User: The target is lipoprotein LpqN from Streptomyces: MEHRGPTGASVRTRERGLRWGAAVLGGAAATMLLLAGCGGQSEGEAPAQGYERLKSPGVTVDFPAEWKAQSEAERPEAADAAAVLERDGRQLGKISVVLKYDDSRDAERAAASALGDHELQSKIEKFKDYSVNGTDDGQRINYSFEGTGAAGAPPKGESVNGVDVVGTDKSGETFLVRINAAESALSPDELEKVVETVKVVDTE

The starting binder is: GRRPVPARVVVTPNGIVVIQRDDGEKIPAIVRAHPPGDAKSQELEFVTHAYDDEDIEYEVKLKIEFDDDGNIEEVEAEVERDDD

Folding the sequences together gives this model.
């Protein structure tokens, strides 16, 4: 089926180049490094059985209870919250939340940046608008790669599936939730359940 | 025939991302471009192709302007879908 376009010339889009200086990070945002449980935040529904909630200001995602939330000292410097599954010294599963991921205030533009991170390392399986609870501006990237066997990485040749969820929080700041795991750590169905729990919440 | 397709171009630290929008799914093309060997401001034209899940071909033409330091200053994209 032929798409109706404007008369005449090809449709053009333009983008001014950006000079990427030193890392544009919200930095290591103050984290709830809580040894005790969470406070009385309004959260709607509790996590499903067998899941725990990874909280950050404005964004939550649930993860399997056997995974471990990382403290500020353990997690990647860019991440505002993270959880991992380790077996035999290898991280087989990772979830991270990055707040203020870029300064565009536009989830699709931010998703393009997230996509650029993957092109050389993984296969992009799908990129689309995605309905995220609590925001009107959500994007999803499905991707996959094979483990390298390097120290700390999944075994060589092991299939790893991932999803990036990119959106804007209630203040209009962009966020990235990056979820990937070896199939032995999360089946595709379990990965989908994790993705569906990504939620934008009030930051009080 | 070929027809123009709405697209968005985004310059990222890892390259230029061109996003074709077609019925709610997005077909990205990622281009890594380097300035020509001359450090002066130059304009480069580049053509690449992307394919959707049904093997429909999208032709992506980029016009990239570099500044004197070799950074991307501006990108213009034109995207056409080949409905053969």
């Amino acid at each position: 089926m032929e798409h109706r376009g404007p008369t005449g010339a090809s449709v053009r889009t333009r983008e001014r180049g950006l000079r990427w200086g030193a890392a544009v990070l919200g930095g290591a945002a103050a984290t709830m490094l809580l040894l005790a449980g969470c406070g009385g935040q309004s959260e709607g529904e509790a996590p499903a059985q067998g899941y725990e909630r990874l909280k950050s200001p404005g964004v939550t995602v649930d993860f399997p209870a056997e995974w471990k939330a990382q403290s500020e000292a353990e997690r990647p410097e860019a991440a505002d919250a993270a959880a991992v599954l380790e077996r035999d010294g290898r991280q087989l599963g990772k979830i991270s939340v990055v707040l203020k991921y870029d300064d565009s205030r536009d989830a699709e533009r931010a998703a393009a940046s997230a996509l650029g991170d993957h092109e050389l390392q993984s296969k992009i399986e799908k990129f689309k608008d995605y309905s995220v609870n609590g925001t009107d501006d959500g994007q999803r990237i499905n991707y996959s790669f094979e483990g390298t066997g390097a120290a700390g990485a999944p075994p060589k040749g092991e299939s790893v599936n991932g999803v990036d969820v990119v959106g804007t929080d209630k203040s209009g700041e962009t966020f990235l939730v990056r979820i990937n795991a070896a199939e032995s750590a999360l089946s595709p169905d379990e990965l989908e359940k994790v993705v569906e729990t990504v939620k934008v919440v009030d930051t009080e | 025939g070929r027809r123009p397709v709405p697209a968005r171009v985004v310059v990222t630290p890892n390259g230029i991302v061109v996003i074709q929008r077609d019925d709610g799914e997005k077909i990205p093309a990622i281009v890594r471009a380097h300035p020509p060997g001359d450090a002066k401001s130059q304009e480069l034209e580049f053509v690449t192709h992307a394919y959707d899940d049904e093997d429909i071909e999208y032709e992506v033409k980029l016009k990239i302007e570099f500044d004197d330091d070799g950074n991307i200053e501006e990108v213009e994209a034109e995207v056409e879908r080949d409905d053969d």

Every structure and effect here comes from comparing computer predictions, not from measurement.

True or false: p.Pro13Asp with p.Glu25Asp would cost the binder some of its binding to the target.

Expert: False; predicted binding stays about the same, though in a different pose. Binder loop residue 13 gives up only a glancing contact with target Trp20. The shorter Asp25 keeps its strand's salt bridge to target Lys126, which may explain the tolerance. Neither swap is kept, so the starting binder remains the reference, the design each variant is built on and compared with.

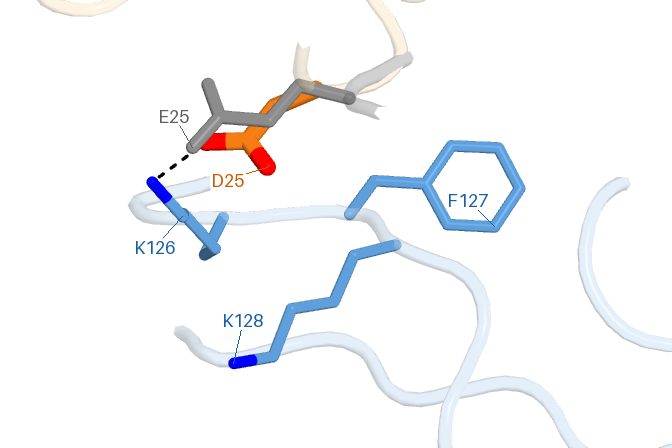
Binder swap p.Glu25Asp is shown with the old side chain gray, the new one orange, and target Lys126, Phe127 and Lys128 blue. Dashes in these pictures mark polar contacts in a single prediction; only those that persist from model to model count as bonds in the text.

User: How does binding shift, if at all, with p.Gly24Tyr and p.Lys26Tyr?

Expert: It shifts sharply downward in the prediction, and the reference stands. Binder Gly24, in a loop, has no stable target contact, but binder Lys26, on a strand, forms salt bridges with target Glu108 and Asp129, lies against Phe127 and Lys128, and hydrogen-bonds to Gln139. Tyrosine lacks the charge for this acidic patch, a plausible cause, although the variant has no reliable pose to inspect.

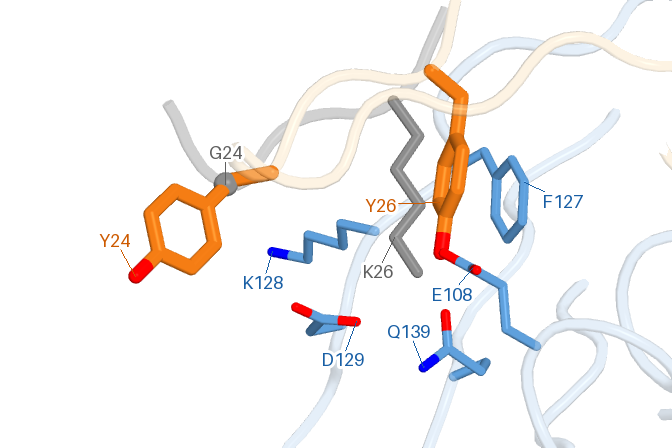
Swaps p.Gly24Tyr and p.Lys26Tyr appear with target Glu108, Phe127, Asp129 and Gln139.

User: Is the effect of p.Lys26Gly with p.Ala77Asn on affinity positive, negative, or null?

Expert: Strongly negative, as modelled, with no dependable pose, so both swaps are dropped. Glycine removes the binder side chain that reaches target Glu108 and Asp129. Binder Ala77 makes a backbone hydrogen bond with target Thr13, a strand pairing that asparagine might disturb. Either swap could be responsible.

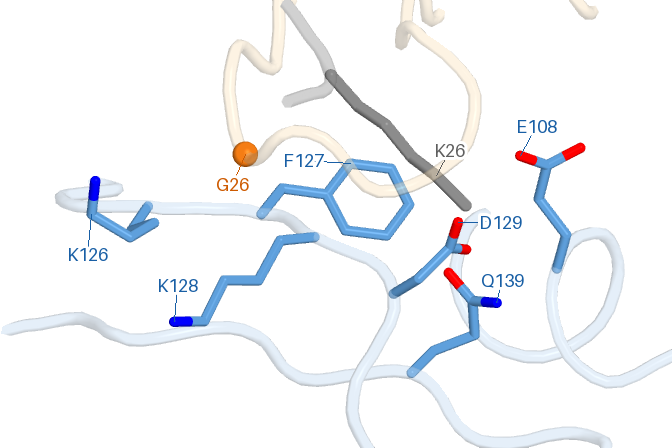
Swap p.Lys26Gly is drawn with target Glu108, Phe127, Asp129 and Gln139.

User: True or false: p.Ala7Asn with p.Glu25Leu would cost some binding.

Expert: True, much of the predicted binding is lost, and the reference is unchanged. Binder Ala7, on a strand, only grazes target Thr13, while leucine at 25 cannot form the salt bridge to target Lys126. The variant's placement is too uncertain to show which change matters.

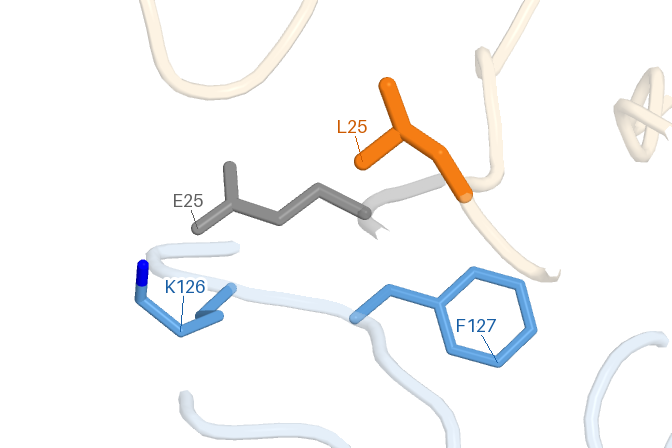
Swap p.Glu25Leu appears with target Lys126 and Phe127.

User: Can you tell me how binding shifts with p.Val11Gly and p.Asn14Tyr?

Expert: Computed binding shifts far downward, so the variant is set aside. In the reference, binder Val11 rests against target Glu15 and Gly17, and binder loop residue Asn14 touches target Gly116 and hydrogen-bonds to Asp117. Glycine may loosen the strand and tyrosine may crowd the target helix, but no trustworthy pose confirms either idea.

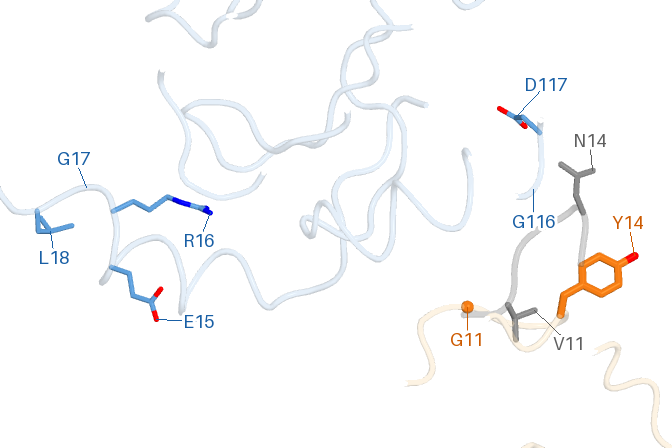
Swaps p.Val11Gly and p.Asn14Tyr are shown with target Glu15, Gly17, Gly116 and Asp117.

User: Is the effect of p.Lys26Leu with p.Ile30Met positive, negative, or null?

Expert: Negative by a wide predicted margin, and neither swap is kept. Leucine offers hydrocarbon bulk at binder position 26 but no charge for target Glu108 and Asp129. Ile30, on the same binder strand, sits against target Leu115 and Glu119, so methionine could also contribute. The new contacts cannot be assigned reliably.

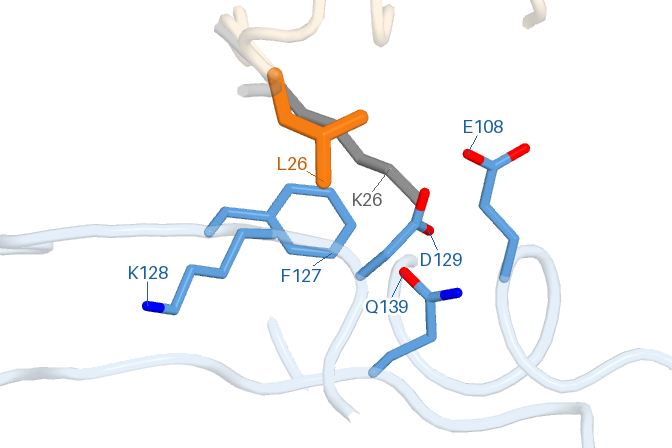
Swap p.Lys26Leu is drawn with target Glu108, Phe127 and Asp129.

User: True or false: p.Arg8Asn with p.Glu78Tyr would weaken binding.

Expert: True, binding is predicted to fall, and the reference stays. Both swaps remove charges from binder strands: Arg8 pairs with target Asp106 and Glu108, and binder Glu78 with target Arg12. The variant's pose is unresolved, but losing these salt bridges probably outweighs any relief of repulsion between binder Arg8 and target Arg109.

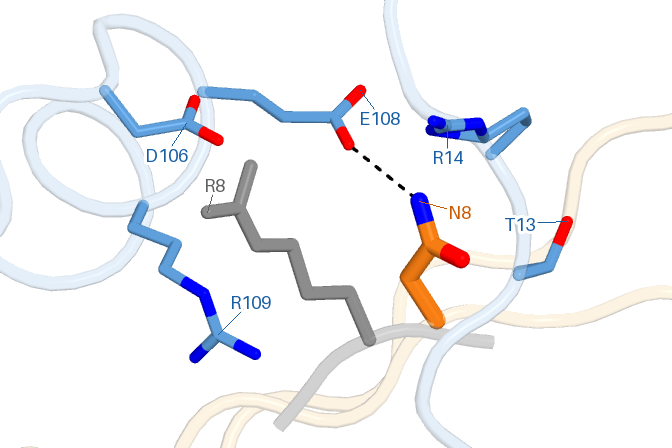
Swap p.Arg8Asn appears with target Asp106, Glu108 and Arg109.

User: Which way, if any, does binding shift with p.Arg8Tyr and p.Val17Ala?

Expert: Steeply downward in the prediction, with no credible pose, so both are discarded. Binder position 8 again loses its charge, and alanine shortens binder Val17, a strand residue that leans on target Ala112. Lost attraction and looser packing are both possible causes.

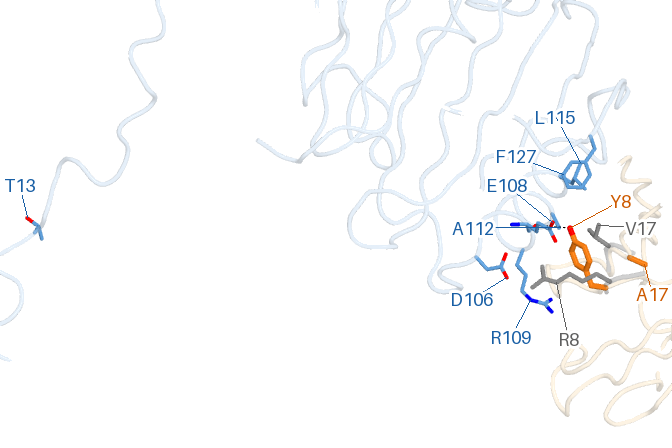
Swaps p.Arg8Tyr and p.Val17Ala are shown with target Asp106, Glu108 and Ala112.

User: Is p.Thr12Leu with p.Ile56Glu positive, negative, or null for affinity?

Expert: The expected effect is strongly negative, and the reference holds. Binder Thr12, on a strand, meets Ser113 on the target helix, where a larger leucine may fit poorly. Binder Ile56 lies in a loop without lasting target contact, though a charge there might unsettle the fold. Without a reliable pose, both readings are tentative.

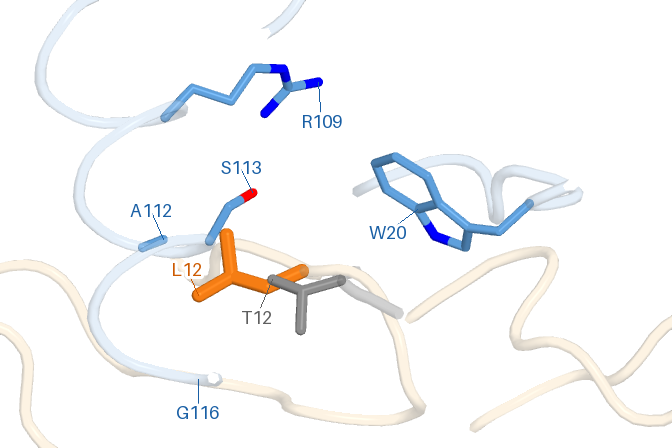
Swap p.Thr12Leu is drawn with target Ala112, Ser113 and Gly116.

User: True or false: p.Ile27Val with p.Ile64Val would cost the binder some binding.

Expert: False; it gains predicted binding, and this variant becomes the reference. Each swap trims a binder strand residue that has no stable target contact before or after. The pose shifts, with binder Pro4 leaving target Ser10 and binder Val9 leaving target Thr13 and Glu15. These contacts do not explain the gain; altered packing within the binder is one possibility.

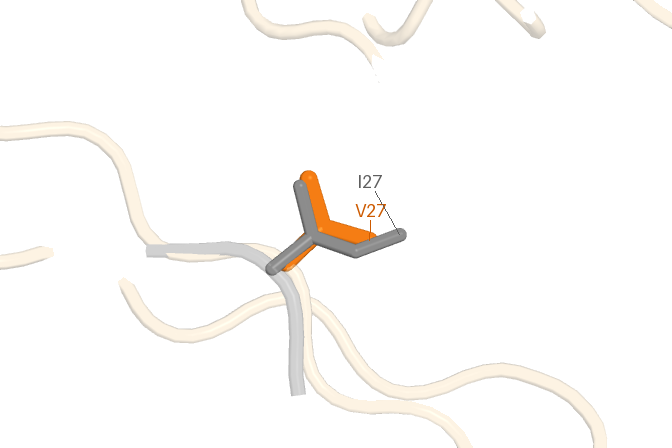
Swap p.Ile27Val is shown with no target residue close enough to draw.

User: Could you tell me how binding shifts with p.Pro36Glu and p.Tyr51Leu?

Expert: Modelled binding shifts upward, and both loop swaps join the reference. Binder position 36 makes no steady contact either way, but Leu51 settles against target Lys126, where tyrosine had no lasting partner. The pose moves, and binder Asp53 loses its salt bridge to that lysine. Leucine may suit the lysine's hydrocarbon stem, though its contribution is not isolated.

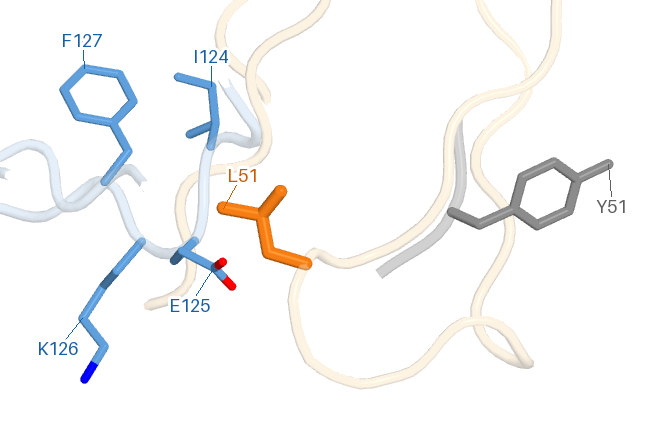
Swap p.Tyr51Leu appears with target Ile124, Glu125, Lys126 and Phe127.

User: Is the effect of p.Val10Trp with p.Ile30Met positive, negative, or null?

Expert: Heavily negative in the prediction, so neither is carried forward. Binder Val10, on a strand, fits against target Arg109 and Ala112; tryptophan instead meets Glu108, Ala112 and Phe127 in a different pose. Binder Met30 keeps target Glu119 but loses Leu115. The bulky ring may force the binder to sit differently on the helix, and the lost hydrophobic contact may add to the cost.

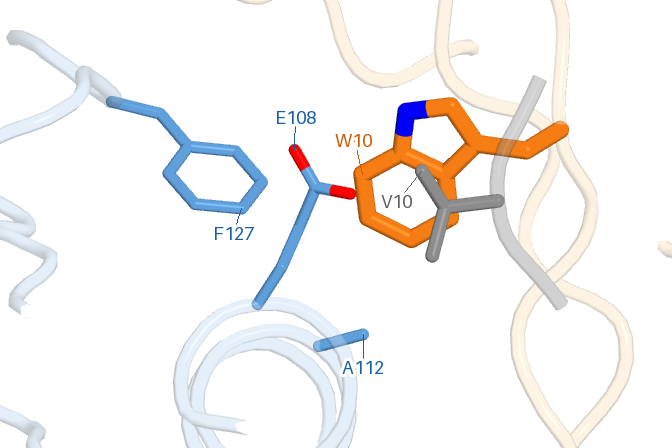
Swap p.Val10Trp is drawn with target Glu108, Ala112 and Phe127.

User: True or false: p.Arg21Met with p.Ile30Lys would reduce binding.

Expert: True, the computed loss is large, and the reference is retained. Binder Arg21, on a strand, forms salt bridges with target Glu108 and Asp129 in the reference, whereas methionine merely brushes Glu108. Binder Lys30 trades packing against target Leu115 and Glu119 for hydrogen bonds to the backbone of Gly116 and His118. The pose shifts, and binder Ile19 leaves target Glu108. The new bonds apparently cannot replace the lost charge pairing and packing.

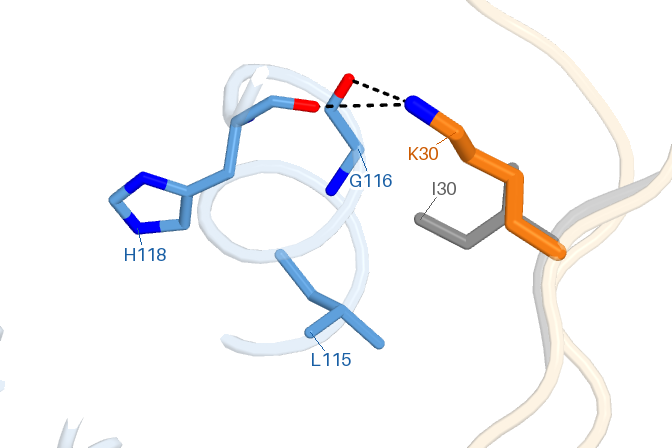
Swap p.Ile30Lys is shown with target Leu115, Gly116 and His118.

User: How does binding shift, if at all, with p.Val17Leu and p.Lys26Arg?

Expert: It is predicted to shift far downward, leaving no dependable pose, and both swaps are dropped. Each preserves chemical character while adding size. Leucine may crowd target Ala112, or arginine's broad tip may not fit among target Glu108, Asp129 and Gln139 as lysine does. The pair cannot tell us which.

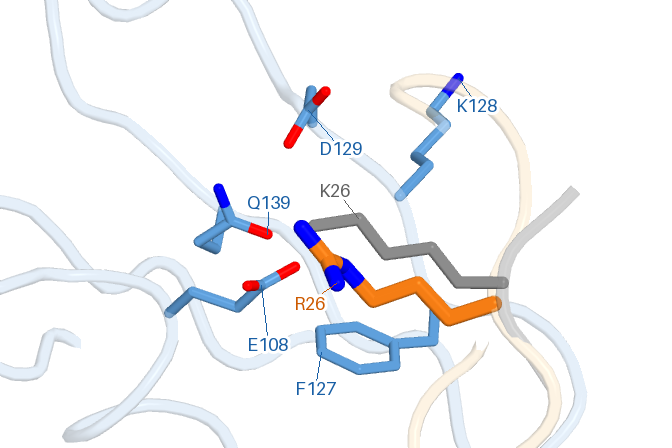
Swap p.Lys26Arg appears with target Glu108, Asp129 and Gln139.

User: Is p.Thr12Met with p.Ile30Tyr positive, negative, or null for affinity?

Expert: Negative, as computed, so the reference stands. Binder Thr12 sits snugly against target Ala112 and Ser113, which methionine only skims, and binder Tyr30 keeps target Glu119 but loses Leu115. Binder Asn14 and Leu51 also stop packing against target Gly116 and Lys126, respectively. Binder Glu25 gains a salt bridge to target Lys126, and binder Lys26 a backbone hydrogen bond to target Phe127, seemingly too little to offset a poorer fit along the helix.

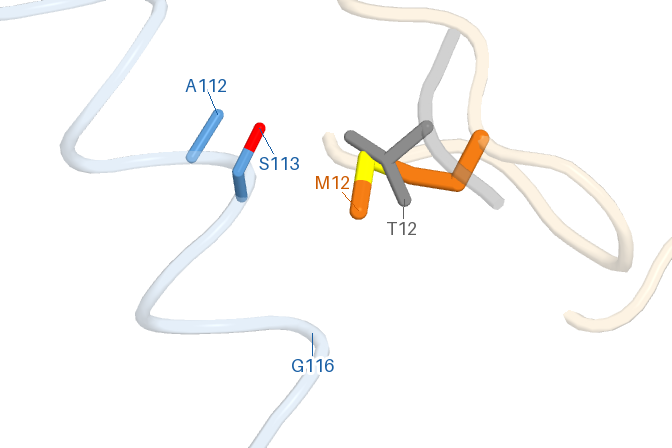
Swap p.Thr12Met is drawn with target Ala112, Ser113 and Gly116.

User: True or false: p.Arg8Tyr with p.Ile30Met would cost some binding.

Expert: True, predicted binding is lost, and neither swap is kept. Binder Tyr8 touches and hydrogen-bonds to target Glu108, probably a poor substitute for arginine's salt bridges to Asp106 and Glu108. Binder Met30 again misses target Leu115. As the pose shifts, binder Thr12, Val17 and Ile19 lose contact with target Ser113, Ala112 and Glu108, respectively.

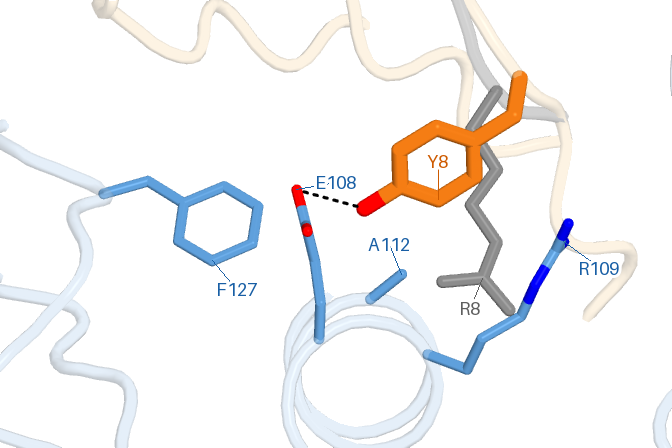
Swap p.Arg8Tyr is shown with target Glu108, Arg109, Ala112 and Phe127.

User: Can you tell me how binding shifts with p.Phe46Glu and p.Asn71Glu?

Expert: It shifts upward in the prediction, making this variant the reference. Neither binder position, 46 on a strand or 71 in a loop, holds a target contact before or after, although binder Leu51 now also reaches target Ile124. The benefit may be indirect, through shape or overall charge; the contacts do not settle it.

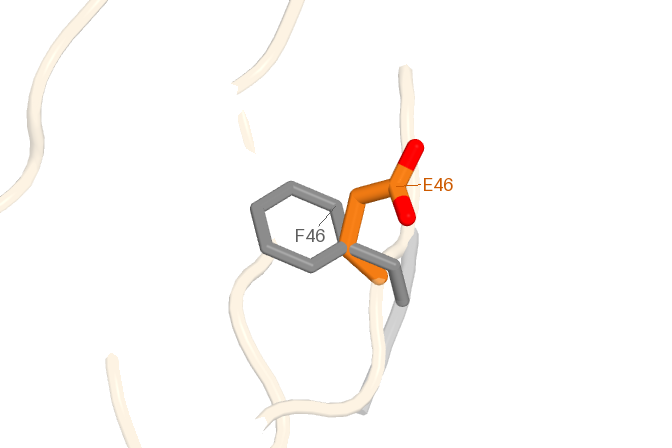
Swap p.Phe46Glu appears with no target residue near enough to draw.

User: Which design is best overall, and what does this target want from a binder?

Expert: The best carries p.Ile27Val, p.Pro36Glu, p.Phe46Glu, p.Tyr51Leu, p.Ile64Val and p.Asn71Glu. It is predicted to bind far better than the start, with a confidently modelled interface.

Its sequence is: GRRPVPARVVVTPNGIVVIQRDDGEKVPAIVRAHPEGDAKSQELEEVTHALDDEDIEYEVKLKVEFDDDGEIEEVEAEVERDDD

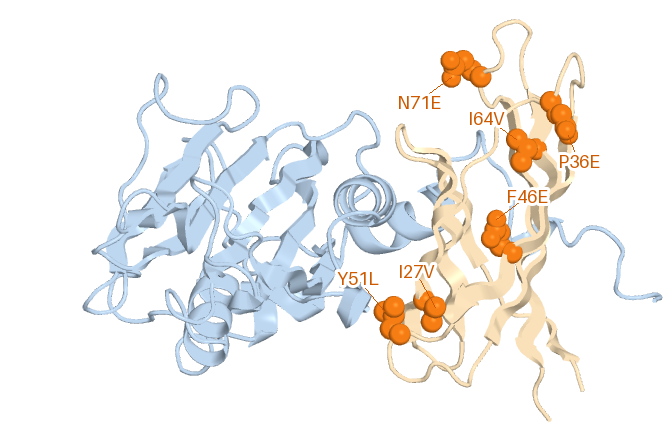
The whole final complex shows the target in pale blue, the binder in pale orange, and side chains that differ from the start as orange spheres.

The predictions favor binder strands laid against the target's helical stretch from Glu108 to Glu119 and its neighboring strand around Phe127. Positive side chains at binder Arg8, Arg21 and Lys26 match the acidic patch of target Asp106, Glu108 and Asp129. Compact binder residues Val10, Thr12 and Val17 surround target Ala112, while hydrophobic Ile19, Pro28 and Ile30 on the binder cover target Phe127 and Leu115. From the binder's loops, polar Asn14 meets target Asp117, positive Arg32 pairs with target Glu119, and aliphatic Leu51 lies against target Ile124 and Lys126.

The predictions disfavor removing the charges at binder positions 8, 21 and 26, enlarging 10, 12 or 17, and replacing Ile30 with side chains that lose target Leu115. Because the swaps come in pairs, each of these preferences is an inference. Every predicted gain comes from leaving the central contact residues in place and changing positions that had no stable hold on the target.